The target is lipoate--protein ligase.

Target sequence: MHGEYKVPGGKLVVADLRVHNGLLTDVRISGDFFLEPPEALDAINHALSGLPAEADEAQLSEAVARALPADAELFGFSPDAVAVVVRRALA

Starting minibinder: SRRLKRLIRKFLRRKGIEDEDDIERFMDIFFMKPFMVSRFKKFFGVDVSEDEVEDVLESLSEEEFFDFLDDIMKRGFGENFFRYRRRHQ

Predicted structure:
């Protein structure tokens, strides 16, 4: 399953994922944004995997935000942008 | 800034980055004022305002500016950012 979202004033965000037994699996977020530290991307992917496929944008955004290291720096996207692109992949 | 864009292209070409889409993606991030301010603080250890940061960067010598760009590239920006298709694997 695949979704794309060009953040207004930002960058392209892409989601690739599967659904197994009603849960998100194999989640991979990518795009032409900047994210530091690099391991924060793995944290995002891990936090989204195992969530219900019926999770709404608020639930998805909160899970991403909680997964980020306190010193994470995001340029061109946000936890809300990740939530949008995940819902687009599931549509 | 035309001078900063010319220097960035020269720098990226020296690193083997010649694809115009890759160069444009780098430029788009670099010229976000919050990005310049954040990287300036991390590299020079002092604050600069969004209104001043581009002018201060323009005042650097080519060598100083390339050192600044080298620091940006070392923080994981380059390899993970370039070759967009490979990040899908």
């Amino acid at each position: 399953m695949h979704g794309e979202y060009k953040v207004p004033g930002g960058k392209l965000v892409v989601a690739d994922l599967r659904v197994h037994n009603g849960l998100l699996t194999d989640v991979r977020i990518s795009g032409d944004f900047f994210l530091e530290p690099p391991e924060a991307l793995d944290a995002i992917n891990h936090a989204l995997s195992g969530l219900p496929a019926e999770a709404d944008e608020a639930q998805l955004s909160e899970a991403v935000a909680r997964a980020l290291p306190a010193d994470a720096e995001l340029f061109g996207f946000s936890p809300d942008a990740v939530a949008v692109v995940v819902r687009r992949a599931l549509a | 800034s035309r001078r900063l864009k010319r220097l960035i292209r020269k720098f990226l070409r020296r690193k083997g980055i010649e694809d115009e889409d890759d160069i444009e993606r780098f430029m788009d991030i670099f010229f976000m004022k919050p990005f310049m301010v954040s990287r300036f603080k991390k590299f020079f250890g002092v604050d600069v305002s969004e209104d001043e940061v581009e002018d201060v960067l323009e005042s650097l010598s080519e060598e100083e500016f390339f050192d600044f760009l080298d620091d940006i590239m070392k923080r994981g920006f380059g390899e993970n950012f370039f070759r967009y298709r490979r990040r899908h694997q």

All structures and outcomes described here were computed rather than measured, so real binding may differ.

## Variant 1: I72M

The predicted binding call for I72M was no change. Position 72 sat in the binder's fifth helix, where neither isoleucine nor the more flexible methionine made lasting contact with the target. The starting design remained the best design so far.

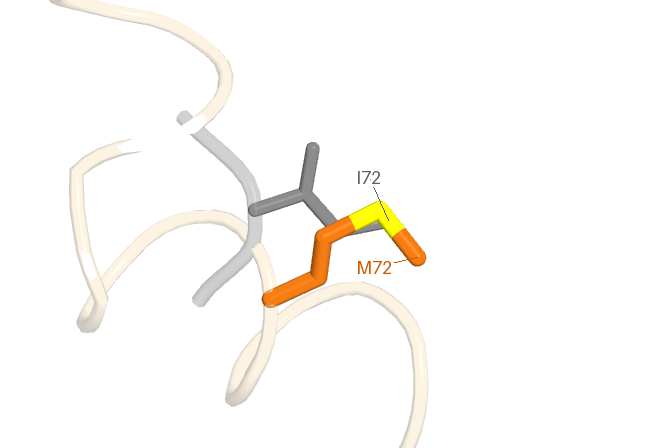
I72M, with the old side chain in gray and the new one in orange; target residues, blue in these close-ups, are too distant to appear here. Each close-up shows one of several predicted models, with close polar atoms joined by dashes; the text counts only contacts that most of the models share.

## Variant 2: M32V and S38W

M32V with S38W was predicted to reduce affinity sharply. The binder's loop residue M32 had rested against target K11 and F75, while S38 in helix 3 had hydrogen-bonded to target E73. Valine has less reach than methionine, and tryptophan replaces a small hydroxyl with a bulky ring system. Either could have spoiled the fit, but the variant could not be placed reliably on the target, and it was dropped.

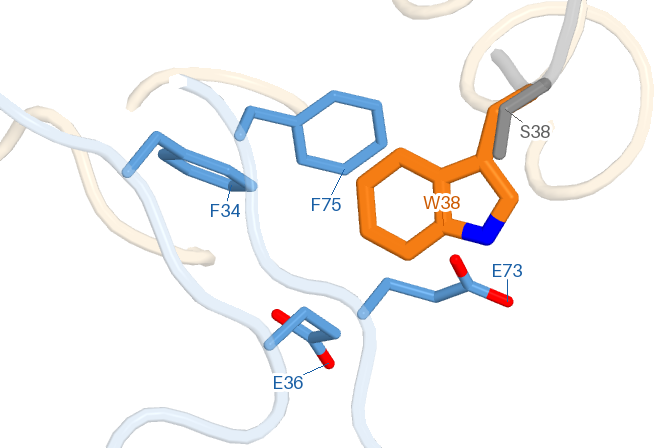
S38W with target residues F34, E36, E73 and F75.

## Variant 3: R39N

R39N, placed in the best design so far, left predicted binding where it was. The arginine in binder helix 3 had formed salt bridges with target E36 and E73, whereas the shorter, neutral asparagine found no regular partner. The binder shifted, separating its D28 from target K11 and its I29 from target F33. The contacts did not explain why these losses cost so little. R39 stayed.

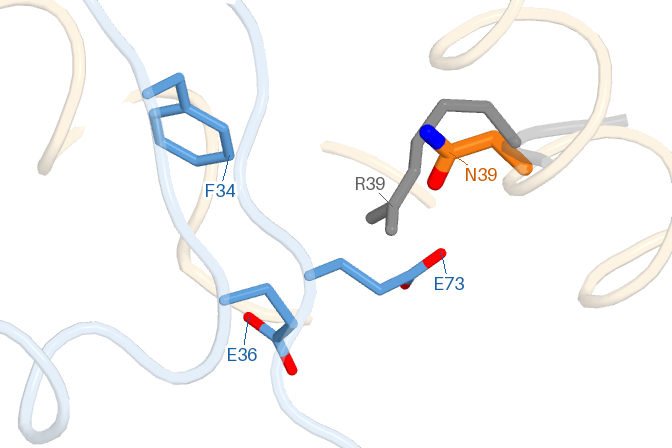
R39N with target residues F34, E36 and E73.

## Variant 4: R39A

With R39A, the best design so far was matched as a predicted binder. Alanine also gave up the salt bridges to target E36 and E73, and binder I29 again slid off target F33. Together with R39N, this suggested that the starting design did not depend on a positive charge here. The mutation was not kept.

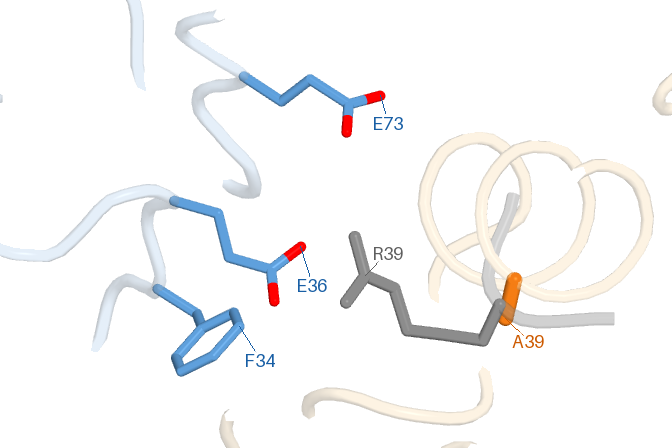
R39A with target residues F34, E36 and E73.

## Variant 5: R75H and Y84L

For R75H with Y84L, the computed call was no change. Binder loop residue R75 had lain against target E36 and paired with its charge, while histidine only grazed target E36 and P38. Binder R39 also lost its salt bridge to target E73. Loop position 84 made no persistent contact as either tyrosine or leucine, and neither mutation was carried forward.

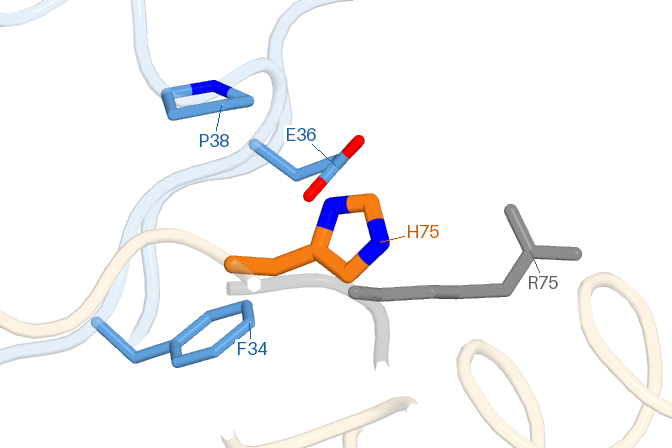
R75H with target residues F34, E36 and P38.

## Variant 6: P34I and R75Y

In the modelled complex, P34I with R75Y was strongly affinity-reducing. P34 in binder helix 3 had only brushed target F75, and binder R75 had paired with target E36. The variant had no convincing bound arrangement and was discarded. Since histidine had been tolerated at 75, lost charge alone seemed an unlikely cause. Tyrosine's bulk, or a change in backbone shape without the proline, may have mattered more.

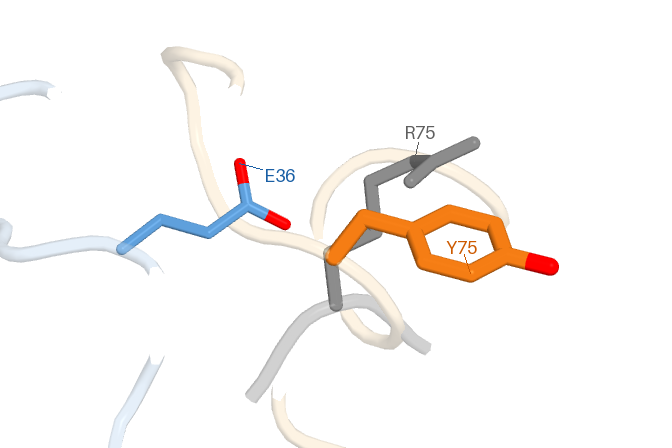
R75Y, laid onto the earlier design's pose, with target residue E36.

## Variant 7: M32Y

Putting M32Y into the best design so far left expected binding about the same. Like methionine, the tyrosine lay against target K11 and F75, but it also reached target G10 and G76 and hydrogen-bonded to the backbone of target G9. The binder moved, bringing its N80 onto target P38, its Y84 onto target F33 and its R83 into a salt bridge with target D42, while its D28 parted from target K11. The added contacts brought no clear benefit, so M32 stayed.

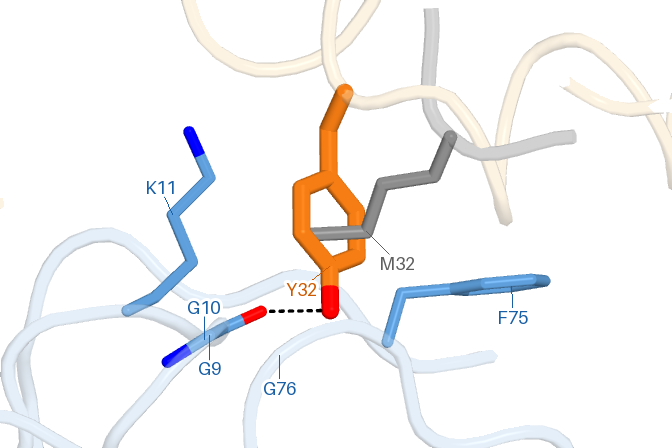
M32Y with target residues G9, G10, K11, F75 and G76.

## Variant 8: S38Y and H88Q

A binder carrying S38Y and H88Q was predicted to match the best design so far. Tyrosine traded the serine's hydrogen bond for packing against target E36, E73 and F75, while position 88 in the binder's tail stayed unengaged. In the shifted complex, binder R25 hydrogen-bonded to the backbone of target F33, and binder Y84 met target L41. However, binder D28, I29 and R39 lost their links to target K11, F33 and E73, respectively. Gains and losses may have cancelled, and the pair was not kept.

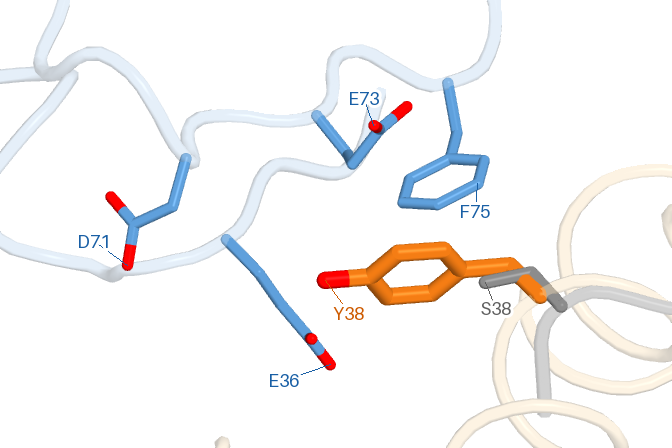
S38Y with target residues E36, D71, E73 and F75.

## Variant 9: F35M and H88Q

The predicted binding call for F35M with H88Q was a large gain. Methionine in binder helix 3 sat against target F34 and F75, as phenylalanine had, but the binder settled differently. Its I29 gained target F75, and its R75 gained target F34 and P38. Meanwhile, its D28 and M32 loosened from target K11, and its R39 lost the salt bridge to target E73.

A flexible side chain may have fitted the target's aromatic rings better than another rigid ring. Q88 made no lasting contact and had also appeared in the neutral variant 8, which pointed toward F35M without isolating it. This became the best design so far, with both mutations carried forward.

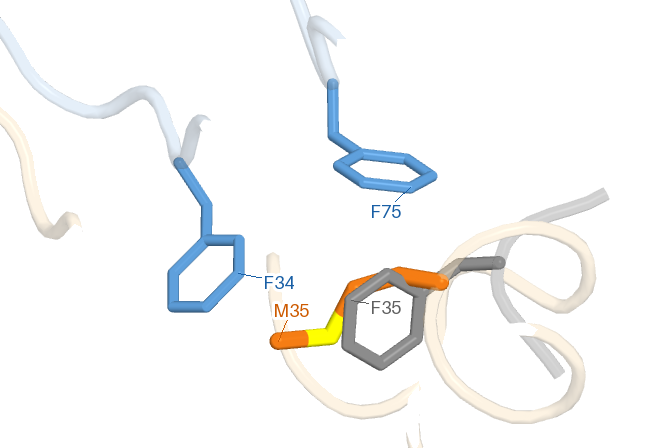
F35M with target residues F34 and F75.

## Variant 10: M32F and R75E

M32F with R75E was computed to weaken affinity greatly, leaving no dependable bound structure. Binder M32 had by now only skimmed target K11, F75 and G76, whereas binder R75 had lain across target F34 and P38 and paired with target E36. Glutamate would plausibly repel that acidic partner, though the stiffer ring at 32 could also have contributed. Both mutations were dropped.

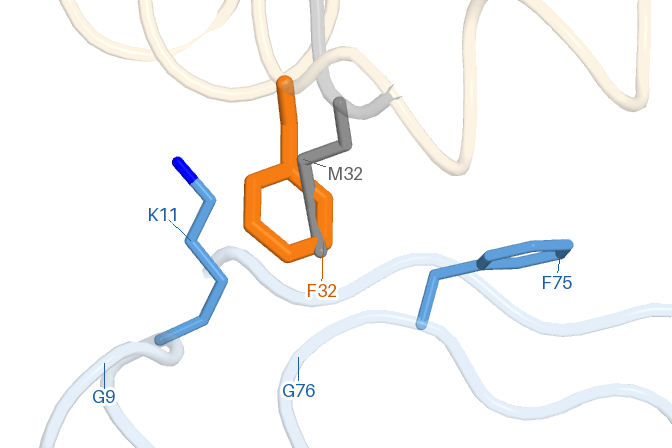
M32F with target residues G9, K11, F75 and G76.

## Variant 11: S38I and F81Y

S38I and F81Y, added to the best design so far, shifted predicted binding far in the unfavorable direction. Isoleucine could not replace the serine's hydrogen bond to target E73, and tyrosine added a hydroxyl to a binder loop ring that had rested on target D32. With the variant's position on the target uncertain, neither mutation could be singled out, and neither was kept.

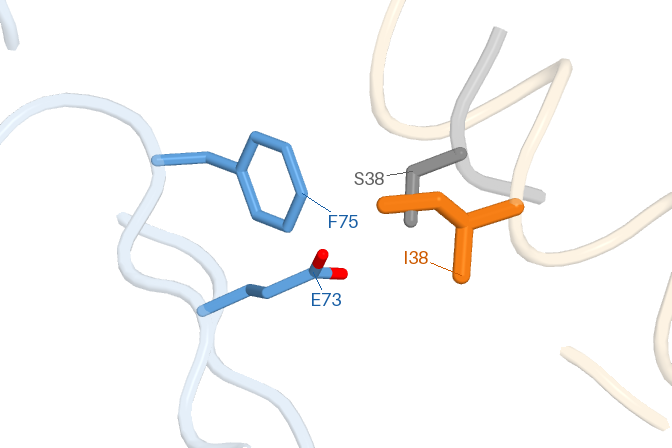
S38I with target residues E73 and F75.

## Variant 12: M35K and F81R

Against M35K with F81R, the best design so far remained the better predicted binder by a wide margin. Binder M35 had nestled against target F34 and F75, and binder F81 against target D32, but no trustworthy complex emerged for the variant. Burying lysine against aromatic rings was probably costly. Arginine near an acidic residue might have seemed a good match, yet it did not rescue the pair.

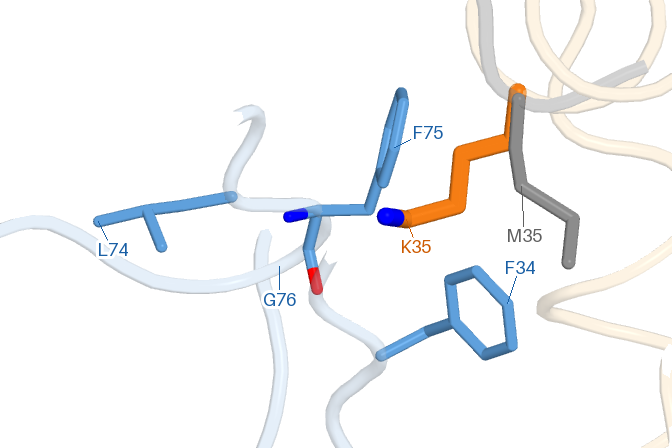
M35K, laid onto the earlier design's pose, with target residues F34, L74, F75 and G76.

## Variant 13: I29F and E79D

The modelled binding call for I29F with E79D was a large loss. I29 in binder helix 2 had fitted among target K11, F33, F34 and F75. Binder loop residue E79 had paired with target R28, leaned on target S30 and made a backbone hydrogen bond to target G31. Phenylalanine may have crowded the first site, or the shorter aspartate may have unsettled the second. No reliable placement was found, and the variant was discarded.

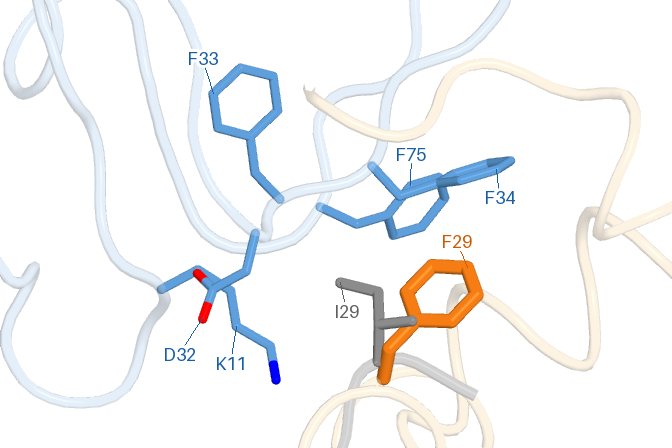
I29F with target residues K11, D32, F33, F34 and F75.

## Variant 14: M35L and E79K

M35L with E79K was predicted to enhance affinity. Leucine preserved the hydrophobic contact with target F34 and F75. Lysine gave up the salt bridge to target R28 but kept the contact with target S30 and the backbone bond to target G31, suggesting that these mattered more than the charge pair. Binder I29 also lost touch with target F75, so the contacts offered no clear reason for the gain. Both mutations went into the new best design so far.

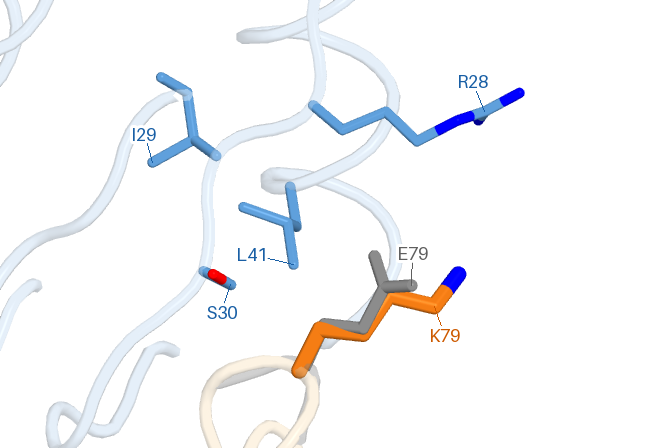
E79K with target residues R28, I29, S30 and L41.

## Variant 15: D71Y

D71Y, placed in the best design so far, shifted computed binding favorably. Neither residue at this position in binder helix 5 held a contact with the target. Elsewhere, binder R39 and R75 both settled against target E36, and R39 regained its salt bridge to target E73. The effect was presumably indirect, perhaps through altered packing or charge within the binder. This variant became the best design so far.

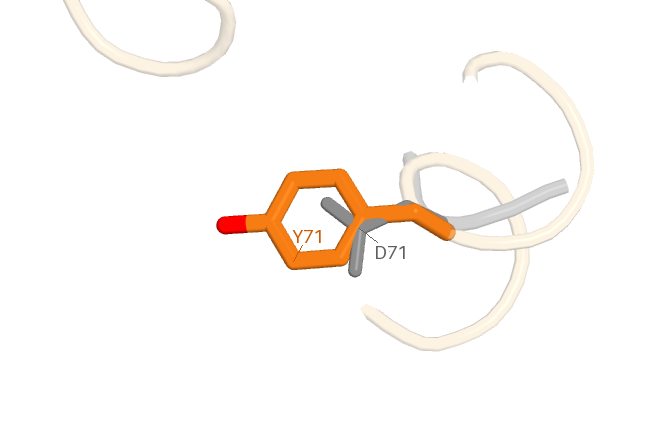
D71Y, with no target residue near enough to be drawn.

## Variant 16: R39K and G76I

Compared with R39K plus G76I, the best design so far was expected to remain much the better binder. Lysine kept the salt bridges to target E36 and E73 but lacked arginine's packing against target F34 and E36. Binder loop residue G76 had shared a backbone hydrogen bond with target L35, whereas isoleucine merely grazed target F34, and the binder sat differently. Losing that backbone bond was a plausible cause, although the mutations were not tested separately.

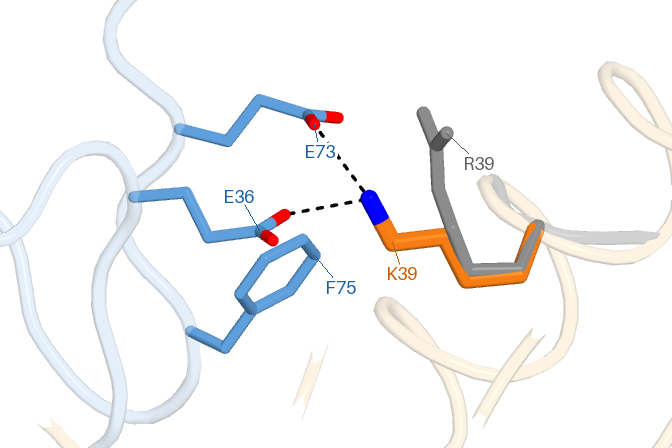
R39K, with the old binder laid onto the new pose, beside target residues E36, E73 and F75.

## Variant 17: G76W

For G76W alone, the predicted binding call was a large loss. Where glycine had bonded to the backbone of target L35, tryptophan left no credible bound arrangement. Glycine's small size and backbone freedom probably let the loop lie close against the target's strand, which would also fit the result with G76I. The glycine was retained.

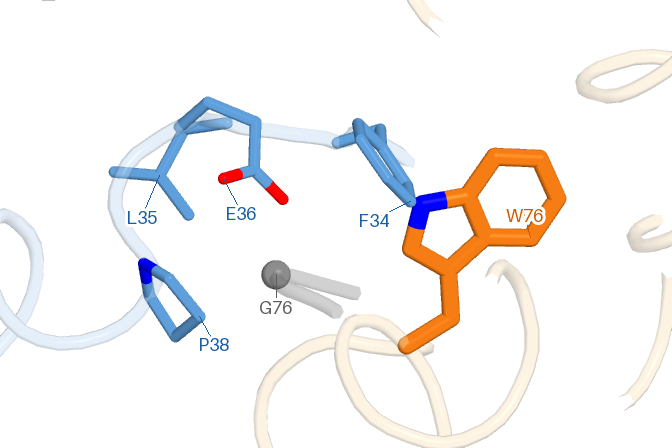
G76W, laid onto the earlier design's pose, with target residues F34, L35, E36 and P38.

## Variant 18: L35T and K74Y

L35T with K74Y was modelled as strongly affinity-reducing, and the binder could not be positioned with confidence. Its L35 had covered target F34 and F75, while its K74 in helix 5 had only just reached target P38. The smaller, polar threonine probably suited the aromatic patch poorly, though an effect of the tyrosine could not be excluded. Neither was kept.

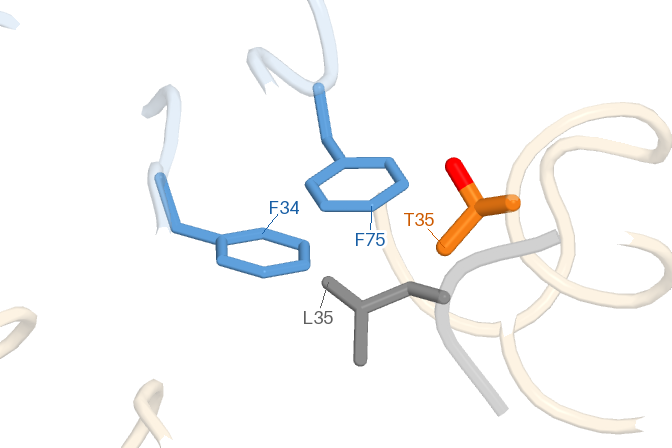
L35T with target residues F34 and F75.

## Variant 19: L35F and G78S

Introducing L35F and G78S made predicted binding much worse. Phenylalanine still met target F34 and F75, but serine lost the backbone hydrogen bond between binder loop residue G78 and target F33. Binder R25 lost its salt bridge to target D32, and binder R39 and R75 stopped packing against target E36 and F34, respectively. A salt bridge gained between binder K42 and target E73 did not compensate. The rigid ring, the disturbed loop or both may have been responsible, and the pair was dropped.

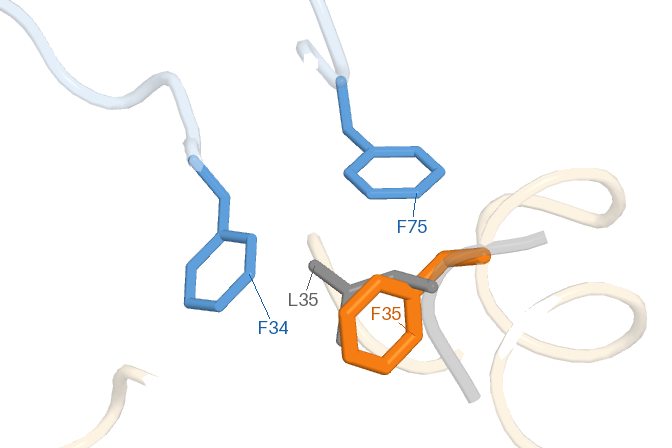
L35F with target residues F34 and F75.

## The design and its interface

The overall best was variant 15, which carried F35L, D71Y, E79K and H88Q relative to the start. It was predicted to bind far better than the starting design, with a confidently modelled interface.

Final sequence: SRRLKRLIRKFLRRKGIEDEDDIERFMDIFFMKPLMVSRFKKFFGVDVSEDEVEDVLESLSEEEFFDFLDYIMKRGFGKNFFRYRRRQQ

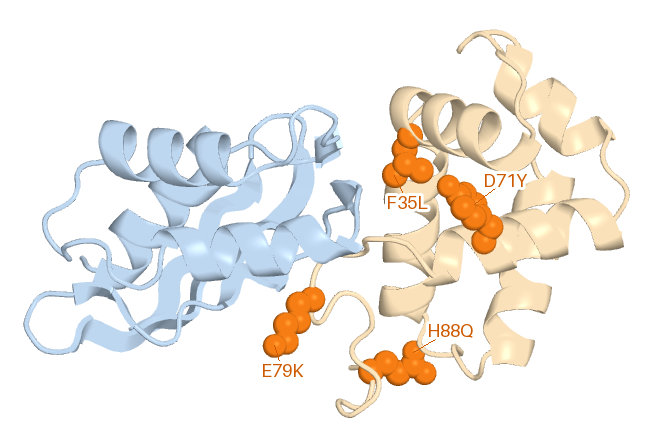
The whole final complex, with the target in pale blue, the binder in pale orange and side chains that differ from the start as orange spheres.

The predictions favored medium-sized, non-aromatic hydrophobic side chains over the patch formed by target F34 and F75: leucine or methionine at binder position 35, flanked by I29, M32 and P34. Designs with lysine, threonine or phenylalanine at 35, or phenylalanine at 29, fared worse, though each comparison involved a second mutation.

They also favored a binder loop running backbone to backbone along the target, with G76, G78 and K79 bonded to target L35, F33 and G31, and the binder's F77 and F81 rings resting on target F34 and D32. Glycine looked safest at both 76 and 78, with the firmer evidence at 76, while position 79 did not need a negative charge.

Around this core, the favored design met acidic groups with positive or polar ones: binder R25 and R83 at target D32, binder R39 and R75 at target E36, and binder S38 and R39 at target E73. Some of those salt bridges were dispensable in the starting design, so the predictions argued mainly against bulk in the glycine loop and, less directly, against polar side chains on the aromatic patch or a negative charge facing target E36.